Mutating a nanobody against a Pseudomonas PAAR domain-containing protein

The starting design was a nanobody that sat against this target mainly through CDR2, with help from CDR3 and the framework. The effects described here come from modelled structures and computed outcomes, so they are plausible but untested predictions.

Target: MSISNDHSAVSFSNELTPEVLATLSPSVTSVTAIYRLATQGSRTRDGGVIRQATSPMTITLSGGQAVGVAQTGDWVEYPDGSQAQIITGAGEHSRLGEHSVALVGSVLSNGDEIIDTLQDCALIAQQAGKSMADDFLAVVG

Starting nanobody: QVQLQESGGGLVQAGGSLRLSCAASGSTSGDDAMGWYRQAPGKQREFVAISGYGLIAKAGSVKGRFTISRDNAKNTVYLQMNSLEPEDTAVYYCNVFRGDGQYWGQGTQVTVSA

Folding the sequences together gives this model.
């Protein structure tokens, strides 16, 4: 994947394409959906951006910039100065830090949703016949 | 508490292969995310690959050359490293992500000679 260093950020969604399937191990079969890990710089449907991602995992982008992987509890900032928290993720047992890892598709406290990410190397694949975690992308109540 | 034991490091010529293993013991679950980071001299520790809970992740610098796999019955993660280059020279650390934090092994040295 090529990224323009100077003019625009390339971002990635959960769109399942032949190119994505080609990057997966042959043992990962019958993929019905993907959910990429959200990062600093991920955007939301309603115009928010993750400004600081607090998990301990970072990913180095092709241009050399490192971005943090987001987790539940991280804040999304909006142009009007308001904020919302990420409240769903991959699940309580899918932690890279103190909290559940945030994904493209994670929901915020205000009902907004993360729609993209800056990285293309980390994802969760949903496979036919395999269960996702009970709290996958769900607020546990 | 979790204990991690890496093995499989060593010296290899460019173009060669190594397989790293990391076994987790102690207070572990077969579902815990386990992975590999590496640190070259004078550089920050960098992400290499993670597997667990359906998570599939490999750093772009190693795509197509390294493969992570897992034996959940043994709570062991493997890193198959092919087409090794001198730039892959580093200490490779196994880690596991838990609800109570992140645990690290002591590392295994991989040295790739030109």
């Amino acid at each position: 994947m090529s990224i323009s260093n100077d003019h625009s950020a390339v971002s990635f969604s959960n769109e399942l394409t032949p190119e994505v399937l080609a990057t997966l191990s042959p043992s990962v079969t019958s993929v019905t959906a993907i959910y990429r890990l959200a990062t600093q710089g991920s955007r939301t449907r309603d115009g928010g951006v993750i400004r600081q991602a607090t998990s301990p995992m970072t990913i180095t982008l092709s241009g050399g910039q490192a971005v943090g992987v987001a987790q539940t509890g991280d804040w999304v900032e909006y142009p009007d100065g308001s904020q919302a928290q990420i409240i769903t993720g991959a699940g309580e047992h899918s932690r890279l830090g103190e909290h559940s890892v945030a994904l493209v598709g994670s929901v915020l406290s205000n009902g907004d949703e993360i729609i993209d990410t800056l990285q293309d190397c980390a994802l969760i694949a949903q496979q036919a016949g395999k269960s996702m975690a009970d709290d996958f992308l769900a607020v546990v109540g | 508490q979790v204990q991690l034991q890496e093995s499989g490091g060593g010296l290899v010529q460019a173009g060669g292969s190594l397989r790293l293993s990391c076994a987790a013991s102690g207070s572990t679950s077969g579902d815990d995310a386990m992975g590999w980071y590496r640190q070259a001299p004078g550089k920050q520790r960098e992400f290499v690959a993670i597997s667990g809970y359906g998570l599939i992740a490999k750093a772009g610098s190693v795509k197509g050359r390294f493969t992570i796999s897992r034996d959940n019955a043994k709570n062991t993660v493997y890193l198959q490293m092919n087409s090794l280059e001198p730039e892959d020279t580093a200490v490779y650390y196994c880690n596991v992500f838990r609800g109570d934090g992140q645990y690290w092994g002591q590392g295994t040295q991989v040295t790739v000679s030109a």

Numbering is sequential along each chain, not an antibody scheme. The nanobody's Ile56 and Lys58 made backbone hydrogen bonds with target Leu123 and Cys121, its Phe47 and Ile50 rested on target Met57, and its Tyr53 and Phe97 met the target loop around His93 to Leu96. Each trial was compared with the reference, the best design up to then. Mutations are always in the nanobody.

Trial 1 was Phe97Tyr, at a CDR3 residue touching target Arg95 and Leu96. It was predicted to be neutral. Tyrosine kept the Leu96 contact but not Arg95, and the added hydroxyl apparently offered nothing.

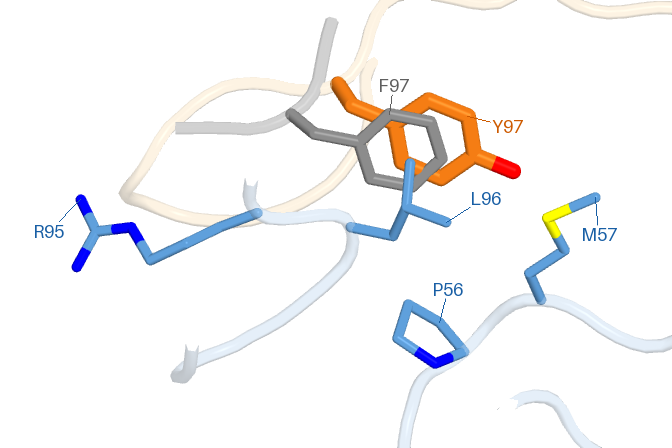
Phe97Tyr near target Pro56, Met57, Arg95 and Leu96, with the old side chain gray, the new one orange and target residues blue. Dashes in these pictures mark polar contacts in a single prediction; a bond that most other predictions lack is treated as absent in the text.

Trial 2, Tyr53Phe, changed a CDR2 ring that lay against target His93. Predicted affinity increased greatly, and this became the reference. Phenylalanine contacted target Ser94, Arg95, Leu96, Val101 and Ile124. Without a hydroxyl to desolvate, the ring could probably settle into this partly hydrophobic patch.

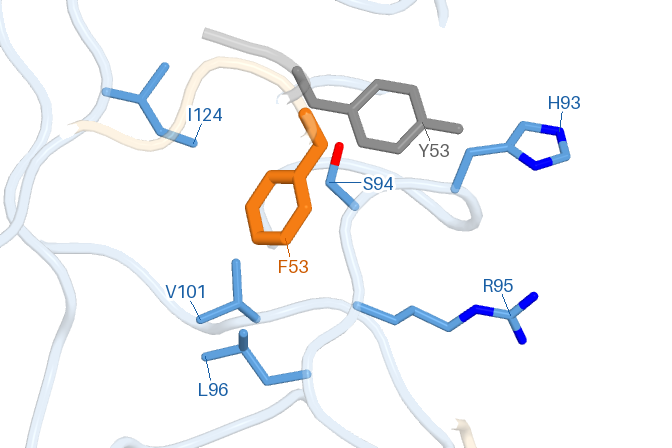
Tyr53Phe with target His93 to Leu96, Val101 and Ile124.

Trial 3 combined Phe53Trp + Phe97Leu. Phe53 occupied that patch, while Phe97 now touched target Pro56, Met57 and Leu96. The pair ranked lower. Tryptophan hydrogen-bonded to the target's His93 backbone but lost Arg95 and Ile124, and leucine lost Leu96. Either change could have contributed.

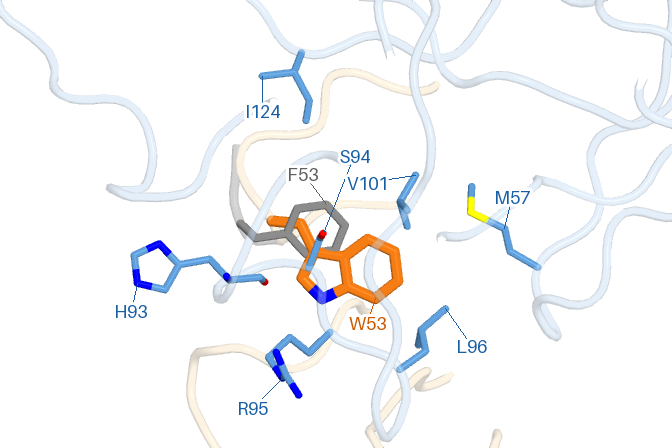
Phe53Trp with target His93 to Leu96, Val101 and Ile124.

Trial 4 made Phe97Leu alone, replacing the ring that spanned target Pro56, Met57 and Leu96. Predicted binding was much weaker. Leucine reached only Leu96, suggesting that it was too small to bridge the two target loops. The milder loss in trial 3 hinted that Trp53 had partly compensated.

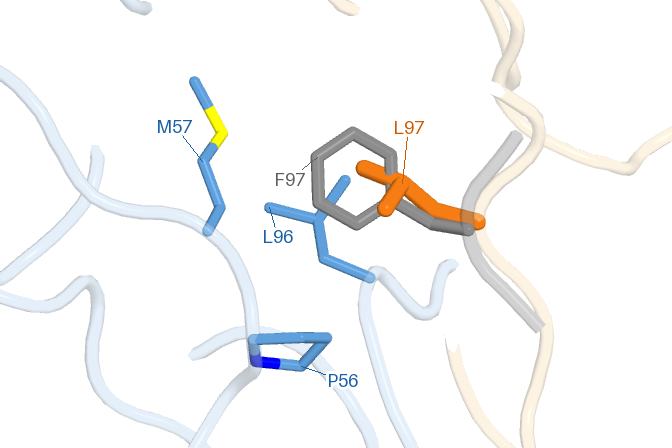
Phe97Leu with target Pro56, Met57 and Leu96.

In trial 5, Leu55Tyr replaced a CDR2 contact with target Leu37. The predicted effect was negative. Tyrosine touched target Ser94, Ile124 and Met132 and hydrogen-bonded to the Ala133 backbone, but the pose shifted and the nanobody's Phe53 lost Arg95 and Ile124. The larger side chain probably fitted only at its neighbours' expense.

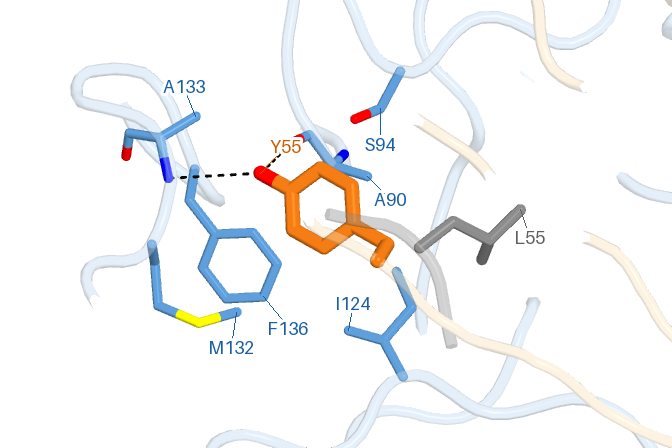
Leu55Tyr with target Ser94, Ile124, Met132 and Ala133, the old binder laid onto the new pose.

Trial 6, Phe53Trp + Phe97Trp, enlarged both rings flanking target Leu96. It was predicted to be strongly deleterious. Trp53 lost target Arg95, Trp97 lost Met57, and the nanobody's Phe47 and Gln102 lost Ile59 and Pro56, respectively. Two indoles may have been too bulky, though their effects were not separated.

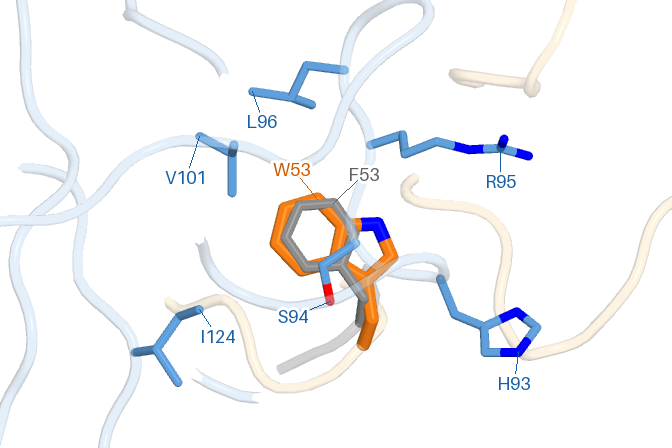
Phe53Trp with target His93 to Leu96, Val101 and Ile124.

Trial 7 was Ala57Gly + Gly99Arg. Ala57 in CDR2 rested on target Ala122, and Gly99 in CDR3 only grazed Gly97 and Glu98. Predicted binding was stronger, and both mutations entered the reference. Arginine lay against target Glu98, albeit near the like-charged Arg95. Glycine made little contact, but the nanobody's Leu55 gained Ala122 and its Glu46 gained Thr60. Closer seating or the new CDR3 contact could have been responsible.

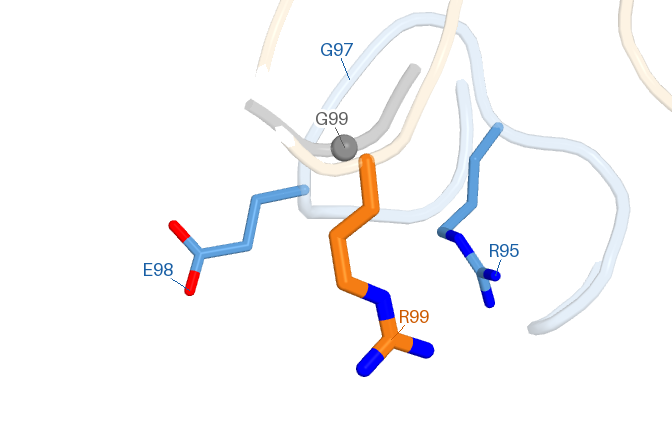
Gly99Arg with target Arg95, Gly97 and Glu98.

Trial 8 paired Phe53Met + Gly54Leu. Phe53 touched target Ser94 to Leu96 and Val101, while Gly54 skimmed Leu123 to Ala125. Predicted affinity decreased. Leucine reached target Ile124, but methionine merely brushed His93. Losing the ring's packing was a likely cause, though not an isolated one.

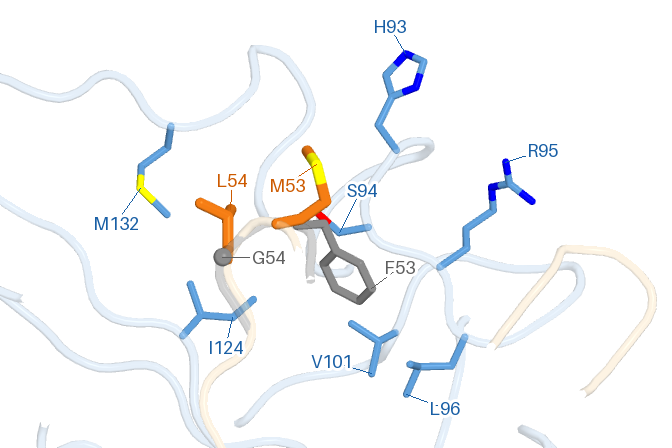
Phe53Met + Gly54Leu with target His93 to Leu96, Val101 and Ile124.

Trial 9, Phe97Val + Arg99Tyr, changed the ring over target Pro56, Met57 and Leu96 and the arginine beside Glu98. The design ranked far lower. Valine retained only Leu96, tyrosine made scant contact, and framework contacts with target Thr58, Ile59 and Thr60 disappeared. As in trial 4, a smaller residue 97 seemed to leave a gap, although Tyr99 may have shared the blame.

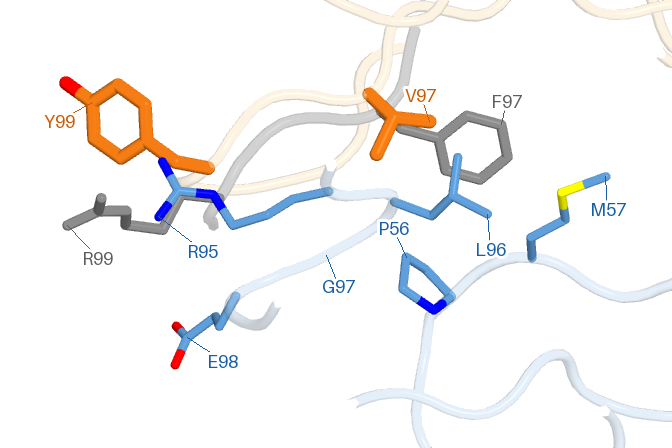
Phe97Val + Arg99Tyr with target Pro56, Met57 and Arg95 to Glu98.

Trial 10 introduced Gly57Leu where glycine lightly met target Cys121 and Ala122. This was predicted to be deleterious. Leucine touched Cys121, but the nanobody's Leu55 lost Ala122, perhaps because the extra bulk hindered close approach to the target strand.

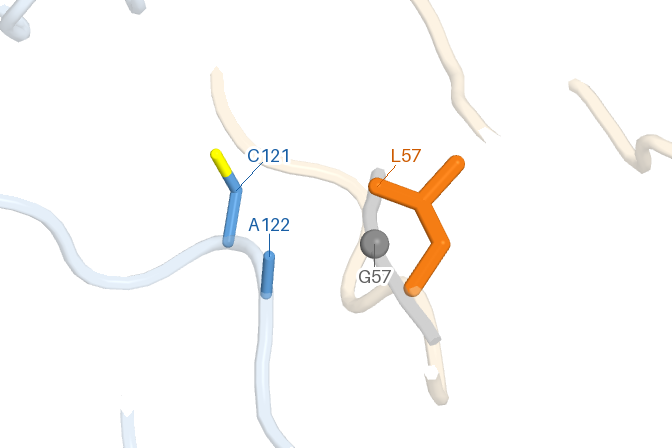
Gly57Leu with target Cys121 and Ala122.

Trial 11, Arg99Gln, removed the positive charge beside target Glu98 and Arg95. Predicted affinity was essentially unchanged. Glutamine made only faint contact, so arginine's attraction and repulsion may have roughly cancelled. Arg99 stayed in the reference.

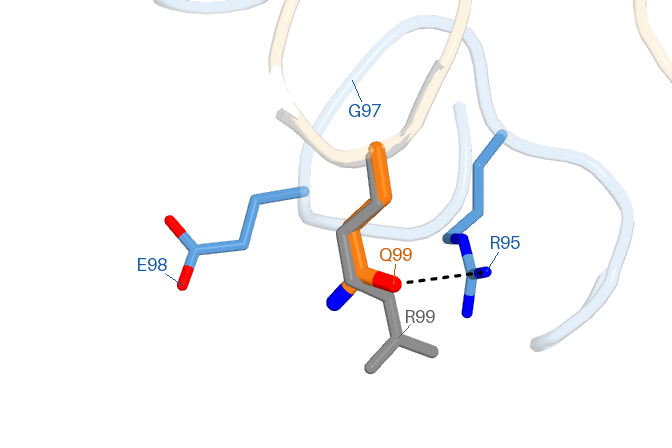
Arg99Gln with target Arg95, Gly97 and Glu98.

Trial 12 applied Phe97Leu to the current reference, where the ring still covered target Pro56, Met57 and Leu96. The predicted effect was strongly negative. Leucine held only Leu96, and the nanobody's Tyr37, Glu46 and Phe47 lost their contacts along target Thr58 to Thr60. The ring thus appeared to help seat the framework too.

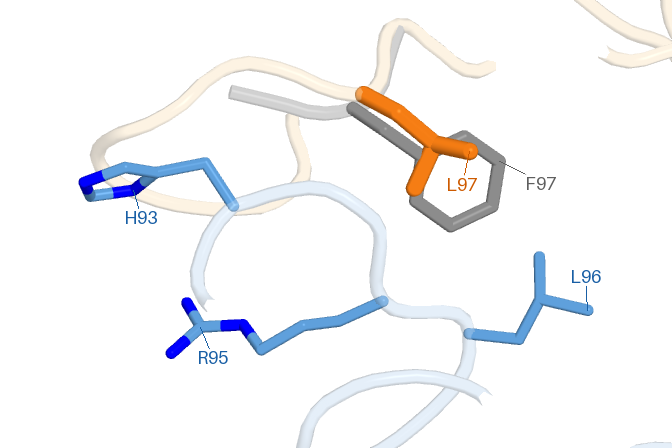
Phe97Leu with target His93, Arg95 and Leu96, the old binder laid onto the new pose.

Trial 13 was Asp31Gly + Phe97Ile. Asp31 in CDR1 had no steady target contact, whereas Phe97 had the same partners as before. Predicted affinity decreased sharply. Gly31 stayed out of contact, and isoleucine kept target Met57 and Leu96 but missed Pro56. Loss of the flat ring was the likelier cause, though glycine could also have loosened CDR1.

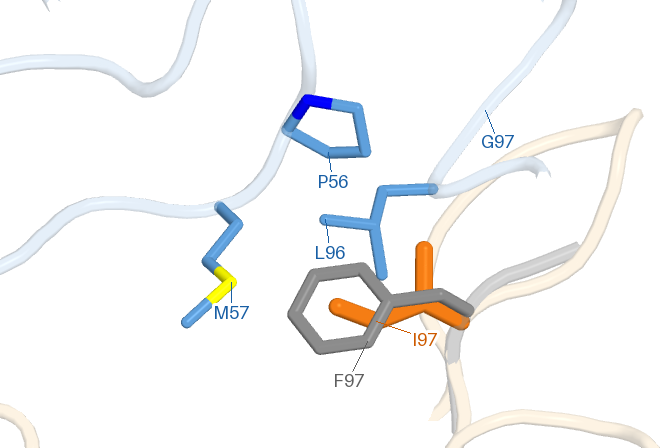
Phe97Ile with target Pro56, Met57, Leu96 and Gly97.

Trial 14, Ile50Thr, shortened a CDR2 side chain resting on target Met57. It ranked level with the reference. Threonine hardly reached Met57, while the nanobody's Phe53 regained Ile124. The original contact was probably minor or easily offset.

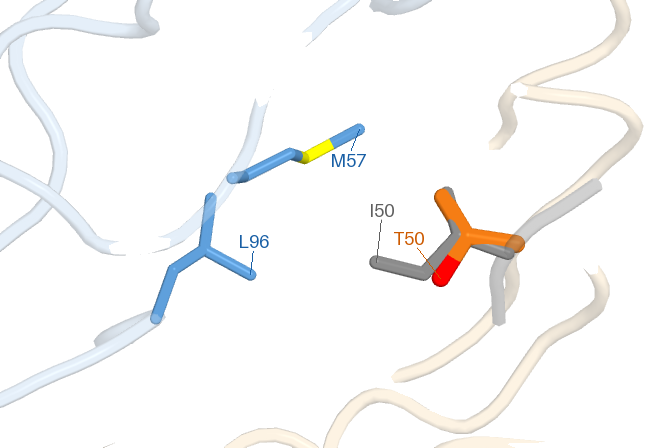
Ile50Thr with target Met57 and Leu96.

In trial 15, Gly57Ser added a small side chain beside target Cys121 and Ala122. The predicted effect was negligible. Serine touched Ala122, which the nanobody's Leu55 gave up. Leucine had also displaced that contact in trial 10, so side-chain size seemed the better explanation for the difference.

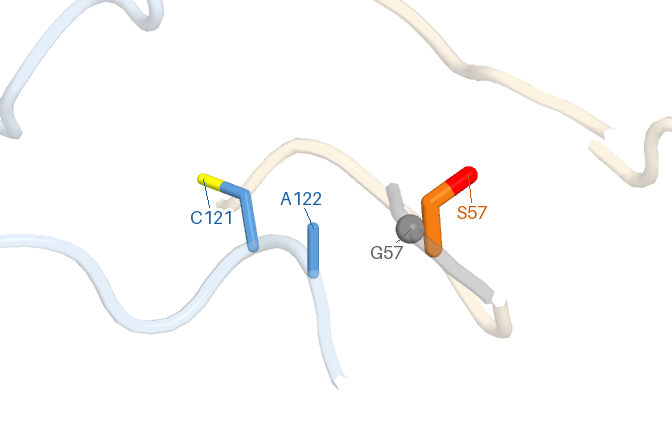
Gly57Ser with target Cys121 and Ala122.

Trial 16 was Gly54Phe, at the glycine skimming target Leu123 to Ala125. Predicted binding was about the same. Phe54 touched target Met132 and made a backbone hydrogen bond with Ala125. Meanwhile the nanobody's Phe53 traded its packing against Ser94 to Leu96 for a His93 contact and a backbone hydrogen bond to Ser94. Gains and losses presumably balanced.

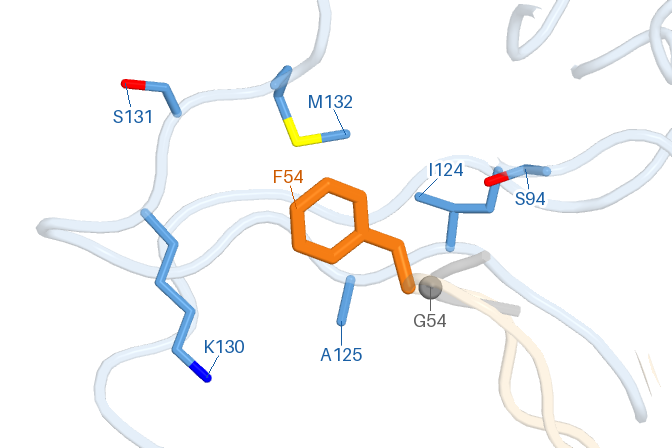
Gly54Phe with target Ser94, Ile124, Ala125 and Met132.

Trial 17 combined Gly54Leu + Lys58Tyr, changing the same glycine and a lysine whose backbone paired with target Cys121. It was predicted to be beneficial and became the reference. Leu54 made the Ala125 and Met132 contacts seen with Phe54, and Phe53 again moved to His93. Tyr58 kept the backbone pairing and added a hydrogen bond to target Ser25, while the nanobody's Asp31 gained one to His93. These bonds may have tipped the balance, but neither mutation was tested alone.

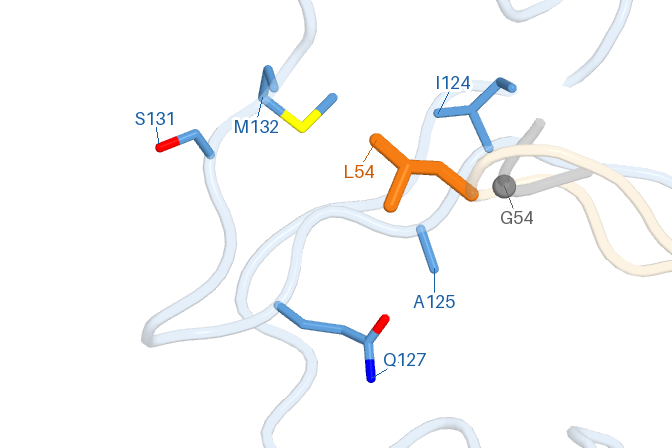
Gly54Leu with target Ile124, Ala125, Gln127, Ser131 and Met132.

Trial 18 was Ile56Ser + Phe97Pro. Ile56 touched target Ser25 and paired with the Leu123 backbone, and Phe97 spanned Pro56, Met57 and Leu96. Predicted binding was weaker. Serine kept only the backbone bond, proline touched Arg95 and Leu96, and the nanobody's Asp31 and Tyr37 lost their hydrogen bonds. Both mutations removed hydrophobic surface, so either could have mattered.

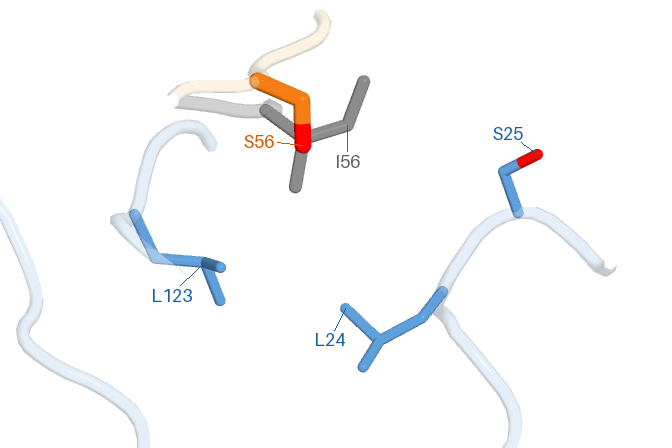
Ile56Ser with target Leu24, Ser25 and Leu123.

The best design overall was that of trial 17, carrying Tyr53Phe + Gly54Leu + Ala57Gly + Lys58Tyr + Gly99Arg. It ranked far higher than the start, with a confidently predicted interface.

Final nanobody: QVQLQESGGGLVQAGGSLRLSCAASGSTSGDDAMGWYRQAPGKQREFVAISGFLLIGYAGSVKGRFTISRDNAKNTVYLQMNSLEPEDTAVYYCNVFRRDGQYWGQGTQVTVSA

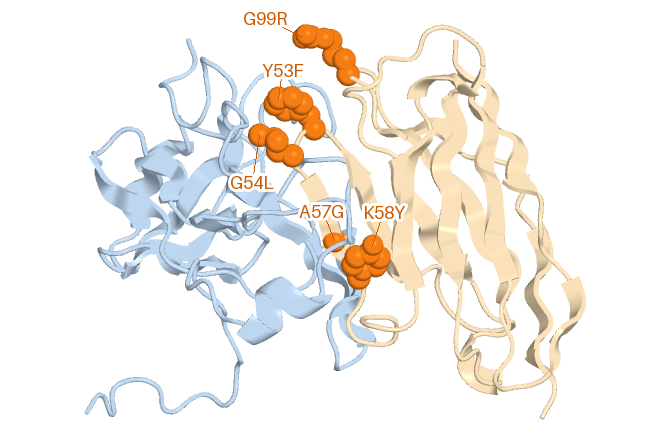
The final complex, target pale blue and nanobody pale orange, with side chains that differ from the start as orange spheres.

For this target, the predictions favored a CDR2 whose backbone paired with the target at Cys121, Leu123 and Ala125, through nanobody positions 58, 56 and 54. Along that stretch they favored Leu54 together with Tyr58, reaching target Met132 and Ser25, leucine over tyrosine at 55, and glycine or serine at 57. Ile56 was retained but never tested alone.

They also favored phenylalanine at nanobody position 53, beside the target's His93 loop, and a six-membered aromatic ring at 97, where phenylalanine bridged target Pro56, Met57 and Leu96. Framework residues Tyr37, Glu46 and Phe47 supported this arrangement along target Met57 to Thr60. Position 50 tolerated threonine, and position 99 did not need a charge. The changes to avoid, by these predictions, were a hydroxyl on the ring at 53, extra bulk at 55 or 57, tryptophans at both 53 and 97, and above all an aliphatic residue at 97.